Substitutions in a minibinder against alpha-ribazole kinase

Our target is alpha-ribazole kinase from Bacillaceae, or possibly one domain of it. The site is a stretch of helices and loops that mixes polar and positively charged side chains with a few hydrophobic ones.

Here is the target: MRDVSFVPLGEGRELVISSDNAAFIGEKEADEVNAPYEVVAEALFRVAYMENRAVGADPVSVILYDFSGGEGWRRISGAIEELGKKTGYHLPVTGSTESNFPLPQSAFAIAILGQVNSESKKVRKTPKTAKFAVIGEPLVGEEVRTKRESIAPLHLFDQLLQLDGVYEVLPVGSKGIAGETRGLLEDNNLLSDVSFHCDLDIEKSGGPATCFVVTYEEKEEARIRACCKGLFHPLYVS

And here is the 81-residue minibinder we start from: GEEEIYEVFALARKLLQELFEKVLANGGSLSDEQLAAFFADMKRRVKELAKKFGASDDEENEWIDFIHSLLQDQYDEMVNQ

Predicted complex (target, then binder):
Amino acid sequence: MRDVSFVPLGEGRELVISSDNAAFIGEKEADEVNAPYEVVAEALFRVAYMENRAVGADPVSVILYDFSGGEGWRRISGAIEELGKKTGYHLPVTGSTESNFPLPQSAFAIAILGQVNSESKKVRKTPKTAKFAVIGEPLVGEEVRTKRESIAPLHLFDQLLQLDGVYEVLPVGSKGIAGETRGLLEDNNLLSDVSFHCDLDIEKSGGPATCFVVTYEEKEEARIRACCKGLFHPLYVS
Amino acid sequence: GEEEIYEVFALARKLLQELFEKVLANGGSLSDEQLAAFFADMKRRVKELAKKFGASDDEENEWIDFIHSLLQDQYDEMVNQ
């Protein structure tokens, strides 16, 4: 099951709601992980954006909740706006900040609202004959900042989505490559009691979706490899 | 206005999709002449949009600069990927 909600809007259209949160990470002394607020914003936007796009939706709005005590709002909302512009979607940001209390640790939540035609949803489209690959690497913690060249770019994610021979894309979160892929197989009513082989750590968390699984038609592999170059990692299912 | 902003972004997304398709069809990059032609077409389409909304020269130039930067950044990432 995908990590989004579908809400009927009538006339064959659906609202798609994706979300993410981060707690105890930011610029406060008591945060468990110290990171610039812009880095937190990037991670939040990335996850919510990819989840929305992955099901074929077009994002239309962002909701942002800021619990940094007000000091982070301008920076985080500004980072989200700049990230939105780079996608080519107009994503007005609305939300709220908690400023009435001193907050010793940071917390943030994002939601992205998108629209999709019910018949255009990119879920349950993977046939038995599909090939699988991982684009990017699963990265967590400091790796997200120190190994940026191994993160799957959002533009590449969007590019693959528009290829006819690509069936589905699936962001990799805390379940890892193996867990996410098994869920995709189950959703497609495919044999899921299988082994996975990849030159990546298939059990490792994908953090803020630093990599994604793509399912595709065999004849398209050369084009996909050409797009992804060194980010392409075959995923063998047996 | 608000309607203008949505139309500018809609044009940007359409051009991003066209750029990706052209690059992929051309084996991963475009010649200098192909890229120049693509941006000339982008400018023509922005001018048409500006006429539609009665946009000022400054607004039109802002739209051209925005879309050009977006497309150039995406192209550079595709080639360097």

Every structure here is predicted, and every verdict on binding is computed from the modelled interface rather than measured.

The binder's first helix lays I5, Y6, F9 and R13 against the target loop from G88 to H90. Further along, its Q17, F20 and L24 meet a patch formed by target Q159, Q162, L163 and C227. Its third helix touches target K85, K86, H155 and K229. Each round alters the best design so far, the parent sequence, and is compared with it.

We begin with F9→L and L70→M in the binder, and predicted affinity falls sharply. The phenylalanine lies against target K85, G88, Y89 and H90, whereas leucine reaches only G88 and H90. Methionine at 70 still touches target K86. The lost ring seems the likelier cause, though the two substitutions are not separated.

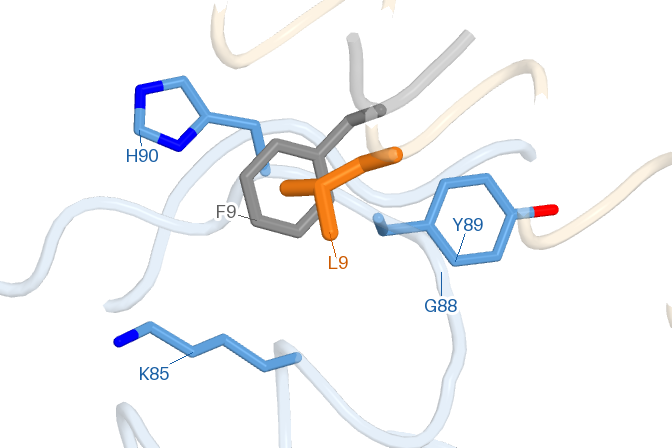
F9→L beside target K85, G88, Y89 and H90, with the old side chain gray, the new one orange and the target's residues blue. In every panel, a dashed line is a polar contact in that particular model; a bond that most other predictions lack is treated as absent in the text.

Next, F9→Q with N80→E comes out behind in the prediction. Glutamine hydrogen-bonds to the backbone of target H90 but lets go of K85 and Y89, and the new glutamate only grazes target K229. Binder Q17 also gains a hydrogen bond to target Q162, yet these polar gains apparently cannot replace the ring's packing.

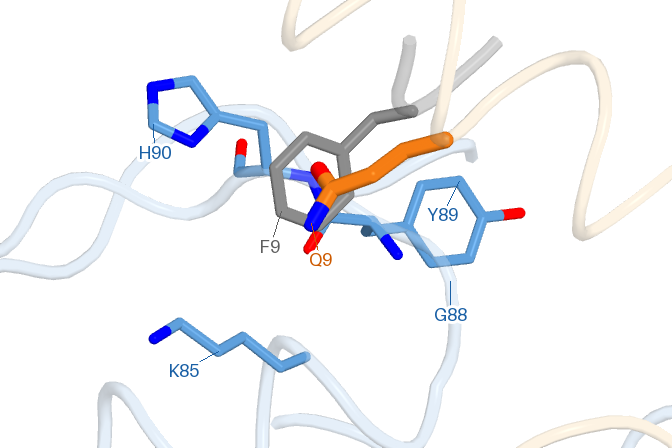
F9→Q with target K85, G88, Y89 and H90.

Y6→N, on its own, is predicted to diminish binding greatly. Tyrosine rests against target H90 in the parent sequence, while the variant cannot be placed reliably on the target. Plausibly, a short amide is a poor replacement for a broad ring next to that histidine.

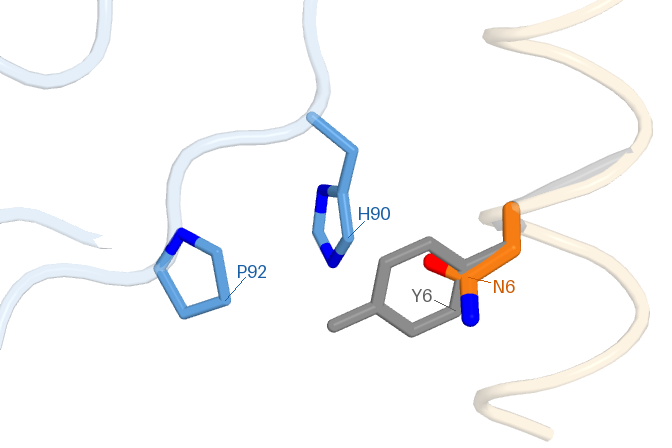
Y6→N overlaid on the parent's pose, near target H90 and P92.

With F20→L and L24→I, predicted affinity drops. Leucine at 20 keeps target Q159 but loses L163 and C227, while isoleucine at 24 holds target C227 and adds R223. Both positions stay hydrophobic, so shape may matter, though we cannot say at which one.

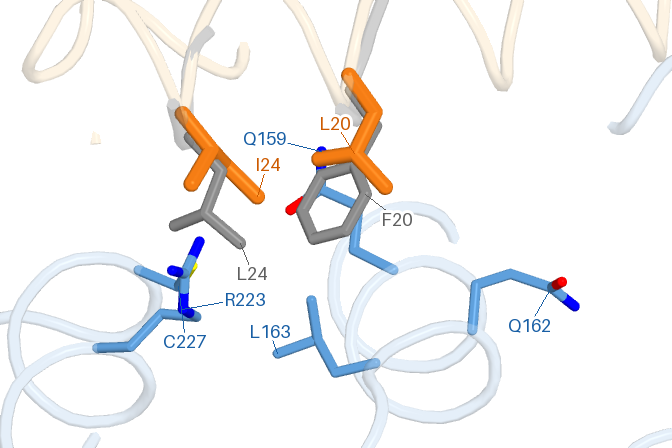
F20→L and L24→I among target Q159, Q162, L163, R223 and C227.

The single substitution F9→M finishes behind the parent sequence in the prediction. Methionine retains target G88, Y89 and H90 but misses K85, and binder E2 picks up a hydrogen bond to H90. This round isolates position 9, and it suggests that a flat ring covers the loop better than a flexible chain.

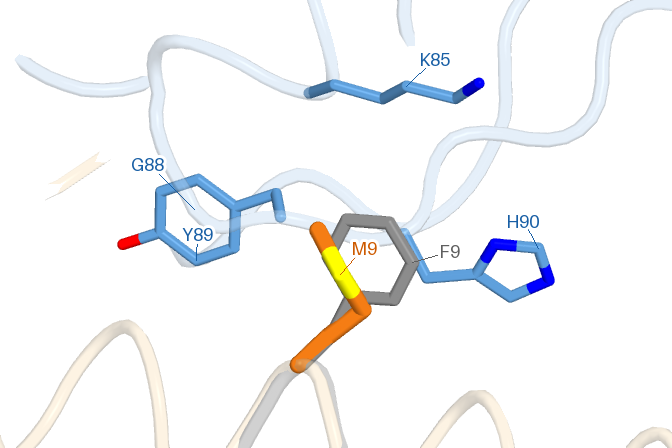
F9→M against target K85, G88, Y89 and H90.

Pairing I5→M with F9→Y leaves predicted affinity about level. Methionine touches target H90 as isoleucine does, and tyrosine preserves all the phenylalanine's contacts. Hydrogen bonds appear from binder Q17 to target Q162 and from binder Q74 to target Q159, without a net benefit. The parent sequence stays.

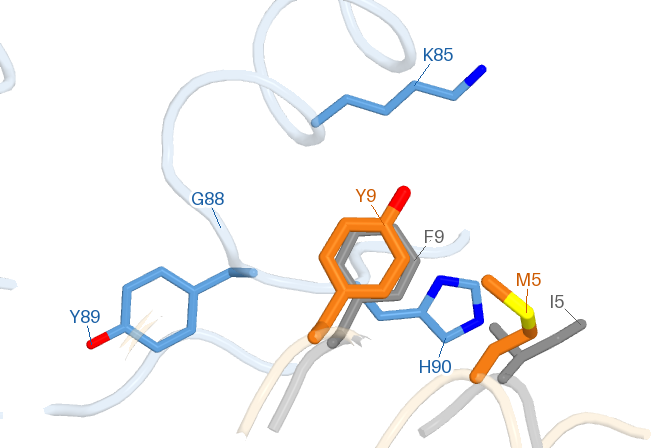
I5→M and F9→Y beside target K85, G88, Y89 and H90.

Now take F20→Q with E77→H, which comes out far behind in the prediction. In the parent, F20 covers target Q159, L163 and C227, and E77 hydrogen-bonds to target H155. The variant has no dependable placement, so losing the acid beside H155 is only one possible explanation.

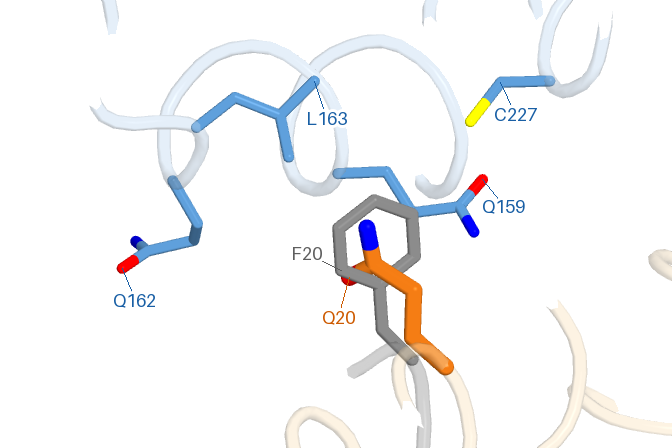
F20→Q with target Q159, Q162, L163 and C227.

R13→V and Q81→S together send predicted affinity steeply down, and the modelled arrangement becomes uncertain. The arginine normally hydrogen-bonds to the backbone of target G88 and leans on G88 and Y89, whereas binder Q81 only brushes the target. Valine's side chain cannot make that bond, so position 13 is the stronger suspect.

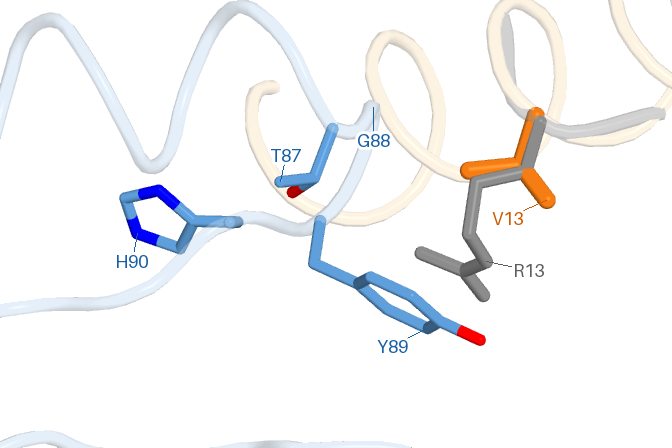
R13→V overlaid on the parent's pose, beside target T87, G88, Y89 and H90.

F20→N alone makes little difference to predicted binding, and it is not kept. Asparagine touches target Q159 but gives up L163 and C227. The contacts do not explain why this costs so little, and the result cautions us against blaming position 20 for the paired losses.

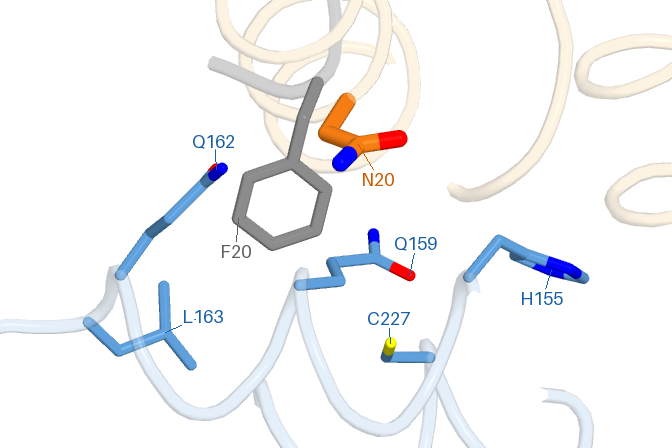
F20→N among target H155, Q159, Q162, L163 and C227.

Combining R13→W with L70→D is predicted to diminish binding severely. No trustworthy pose emerges, so we reason from the parent. Tryptophan may be unable to reproduce arginine's bond to target G88, and aspartate removes the hydrophobic side chain that lies against target K86. Either could be responsible.

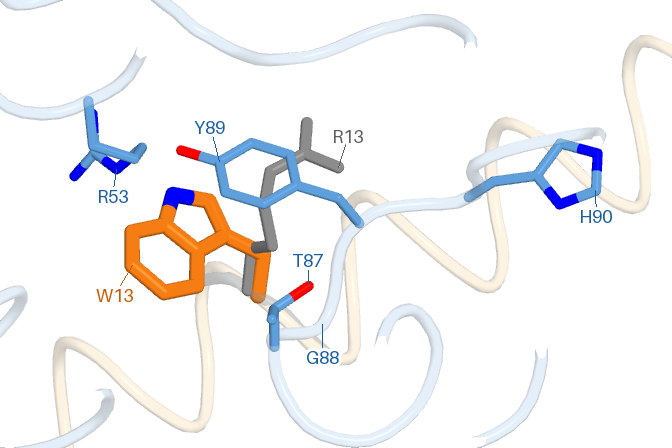
R13→W overlaid on the parent's pose, with target R53, T87, G88, Y89 and H90.

For L24→R, predicted affinity falls a long way. Leucine sits against target C227, and with arginine there the binder's placement is unclear. A long, positive side chain may fit this spot poorly, particularly with target R223 nearby.

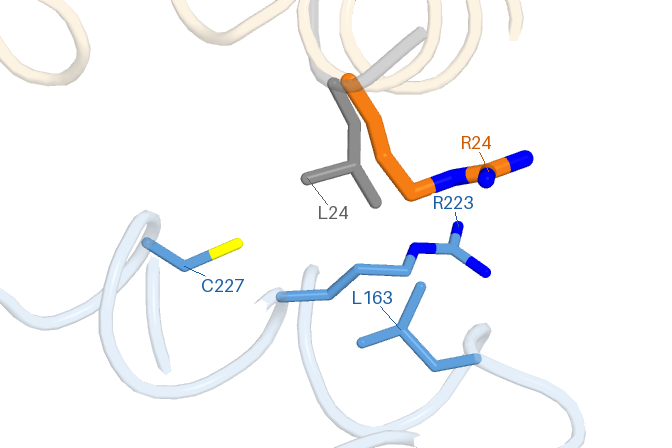
L24→R overlaid on the parent's pose, near target L163, R223 and C227.

F9→Y with E77→D comes out ahead in the prediction, and both enter the parent sequence. Tyrosine keeps the ring's contacts with target K85, G88, Y89 and H90. The shorter acid still touches target H155, though here without the hydrogen bond. Binder Q74 leaves H155 and bonds to target Q159, while binder Q17 bonds to target Q162. Those two bonds also appear in the level round with I5→M, so they do not by themselves explain the gain.

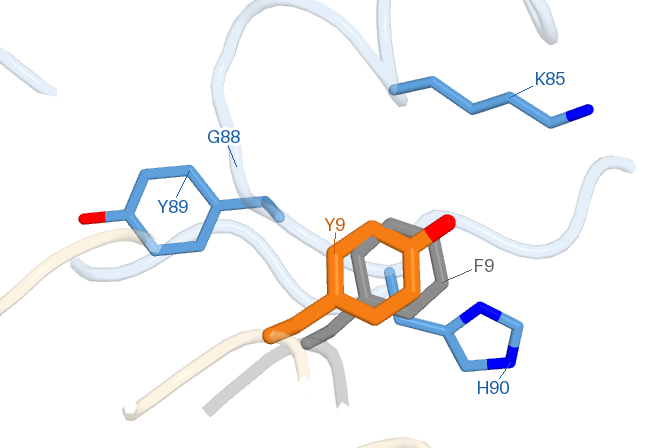
F9→Y against target K85, G88, Y89 and H90.

With Q17→H, predicted affinity rises, and the histidine is carried forward. It stays against target Q162 but makes its hydrogen bond to target Q159 instead. Elsewhere, binder E21 forms a salt bridge with target R223, and binder Q74 regains contact with target H155. The stiffer side chain may help both helices settle against the target.

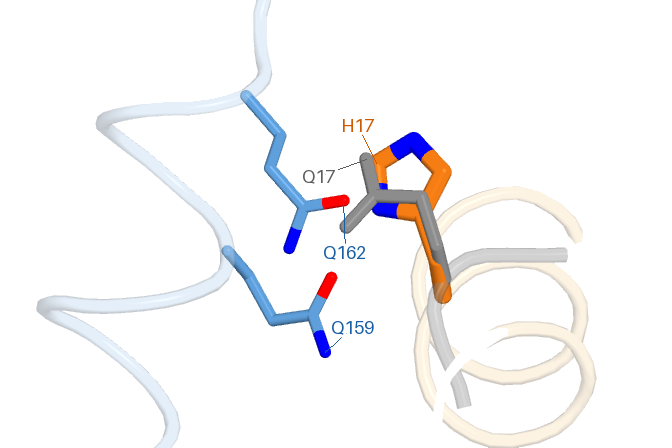
Q17→H with target Q159 and Q162.

The pair E21→L and A25→D is predicted to boost binding, and both join the parent sequence. The salt bridge to target R223 moves one helical turn, from position 21 to position 25, where alanine has no lasting contact. Leucine at 21 only skims target L163 and R223. The acid may be better placed at 25, but neither substitution is tested alone.

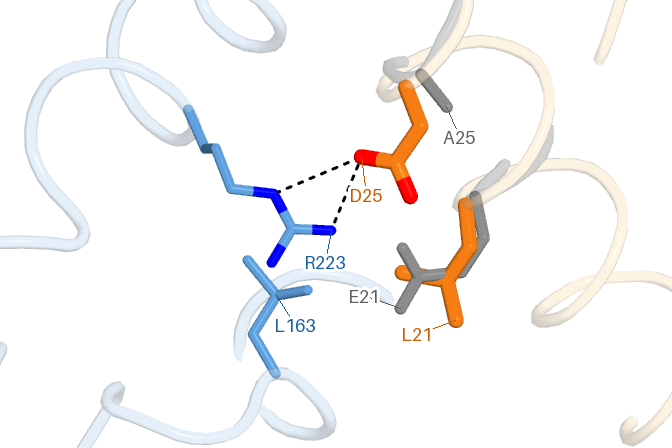
E21→L and A25→D beside target L163 and R223.

F20→H with L24→A lands far behind in the prediction. Histidine contacts target H155 and Q159, with a backbone hydrogen bond to the latter, but abandons L163 and C227. Alanine hardly reaches the target, where leucine lies against R223 and C227. Binder H17 and Q74 also trade their bonds to target Q159 for other partners. Removing both hydrophobic side chains probably leaves this patch poorly covered.

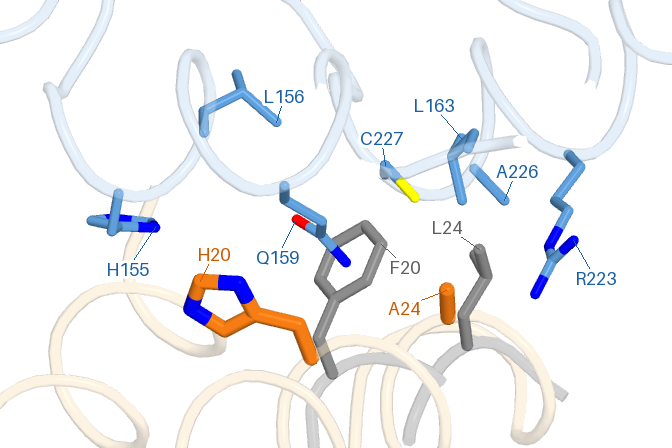
F20→H and L24→A among target H155, Q159, L163, R223 and C227.

After E2→L and D77→E, predicted affinity is essentially unchanged, so the parent sequence stands. Neither residue at position 2 holds a contact. D77 by now hydrogen-bonds to target H155, and glutamate does the same, suggesting that either acid serves. New bonds from binder Q81 to the backbone of target C227 and C228 bring no evident advantage.

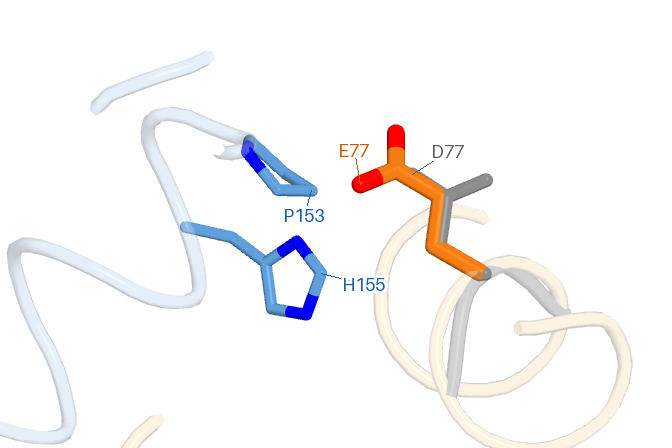
D77→E beside target P153 and H155.

Y9→K together with F20→Y makes predicted affinity plunge, and the variant has no reliable pose. Lysine removes the ring from the target loop and brings a positive charge near target K85, while tyrosine adds a hydroxyl near target L163 and C227. Earlier rounds point toward position 9, without clearing position 20.

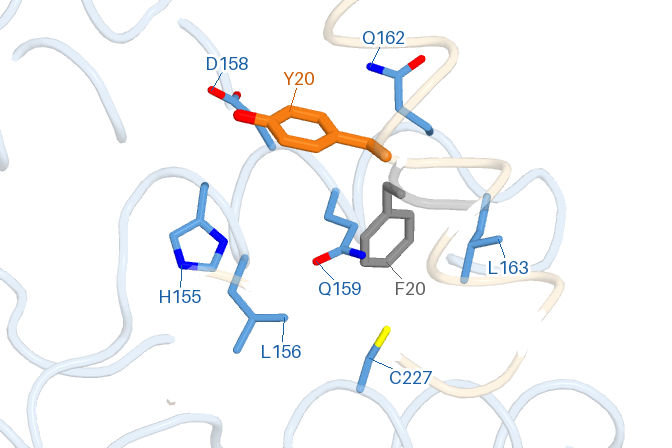
F20→Y among target H155, Q159, Q162, L163 and C227.

F20→W and D77→K are predicted to diminish binding heavily. Tryptophan keeps the phenylalanine's contacts and adds target L160. Lysine still touches target H155 but loses the hydrogen bond, and binder Q74 loses its bond to target Q159. The cause could be the reversed charge, the bulkier ring or both.

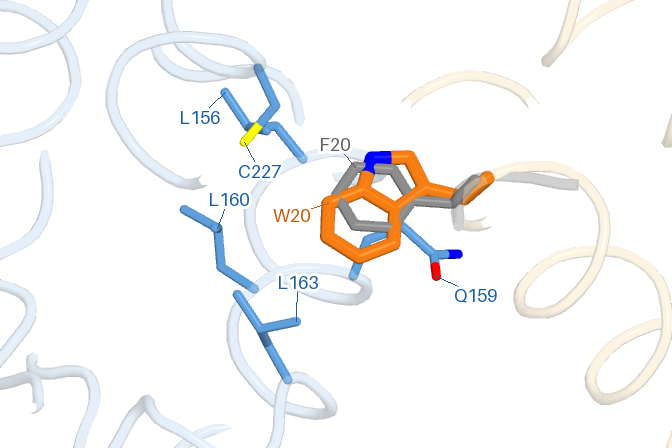
F20→W with target L156, Q159, L160, L163 and C227.

The best design overall carries F9→Y, Q17→H, E21→L, A25→D and E77→D. It comes out far ahead of the start in the prediction, with a confidently modelled interface.

Its sequence is: GEEEIYEVYALARKLLHELFLKVLDNGGSLSDEQLAAFFADMKRRVKELAKKFGASDDEENEWIDFIHSLLQDQYDDMVNQ

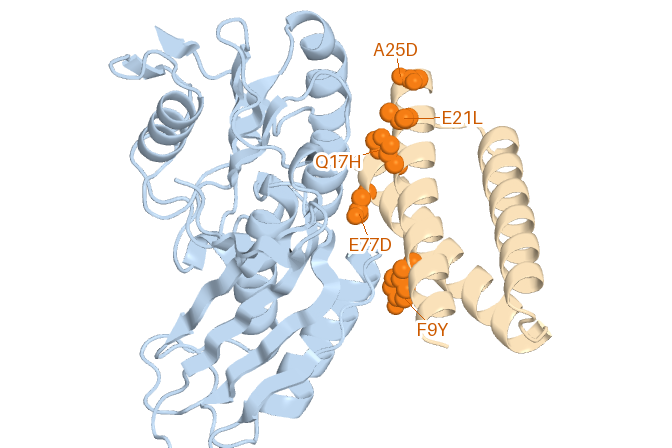
The final complex, with the target pale blue, the binder pale orange and the side chains that differ from the start as orange spheres.

So what does this target want? At its loop from G88 to H90, the predictions favor aromatic rings at binder positions 6 and 9. They also favor keeping the arginine at 13 that bonds to the loop's backbone, although that evidence comes from paired substitutions.

Further along, they favor histidine at 17 bonding to target Q159, leucine at 24 against target C227, and aspartate at 25 facing target R223, accompanied by leucine at 21. Phenylalanine remains at 20, though asparagine does about as well in the starting design. On the third helix, the favored arrangement has leucine at 70 against target K86, glutamine at 74 bonding to target Q159, and an acid at 77 beside target H155.

The predictions argue against giving up the rings at 6 and 9 and against arginine at 24. More tentatively, since each comes with a second substitution, they disfavor shrinking 24 to alanine and replacing the acid at 77 with histidine or lysine.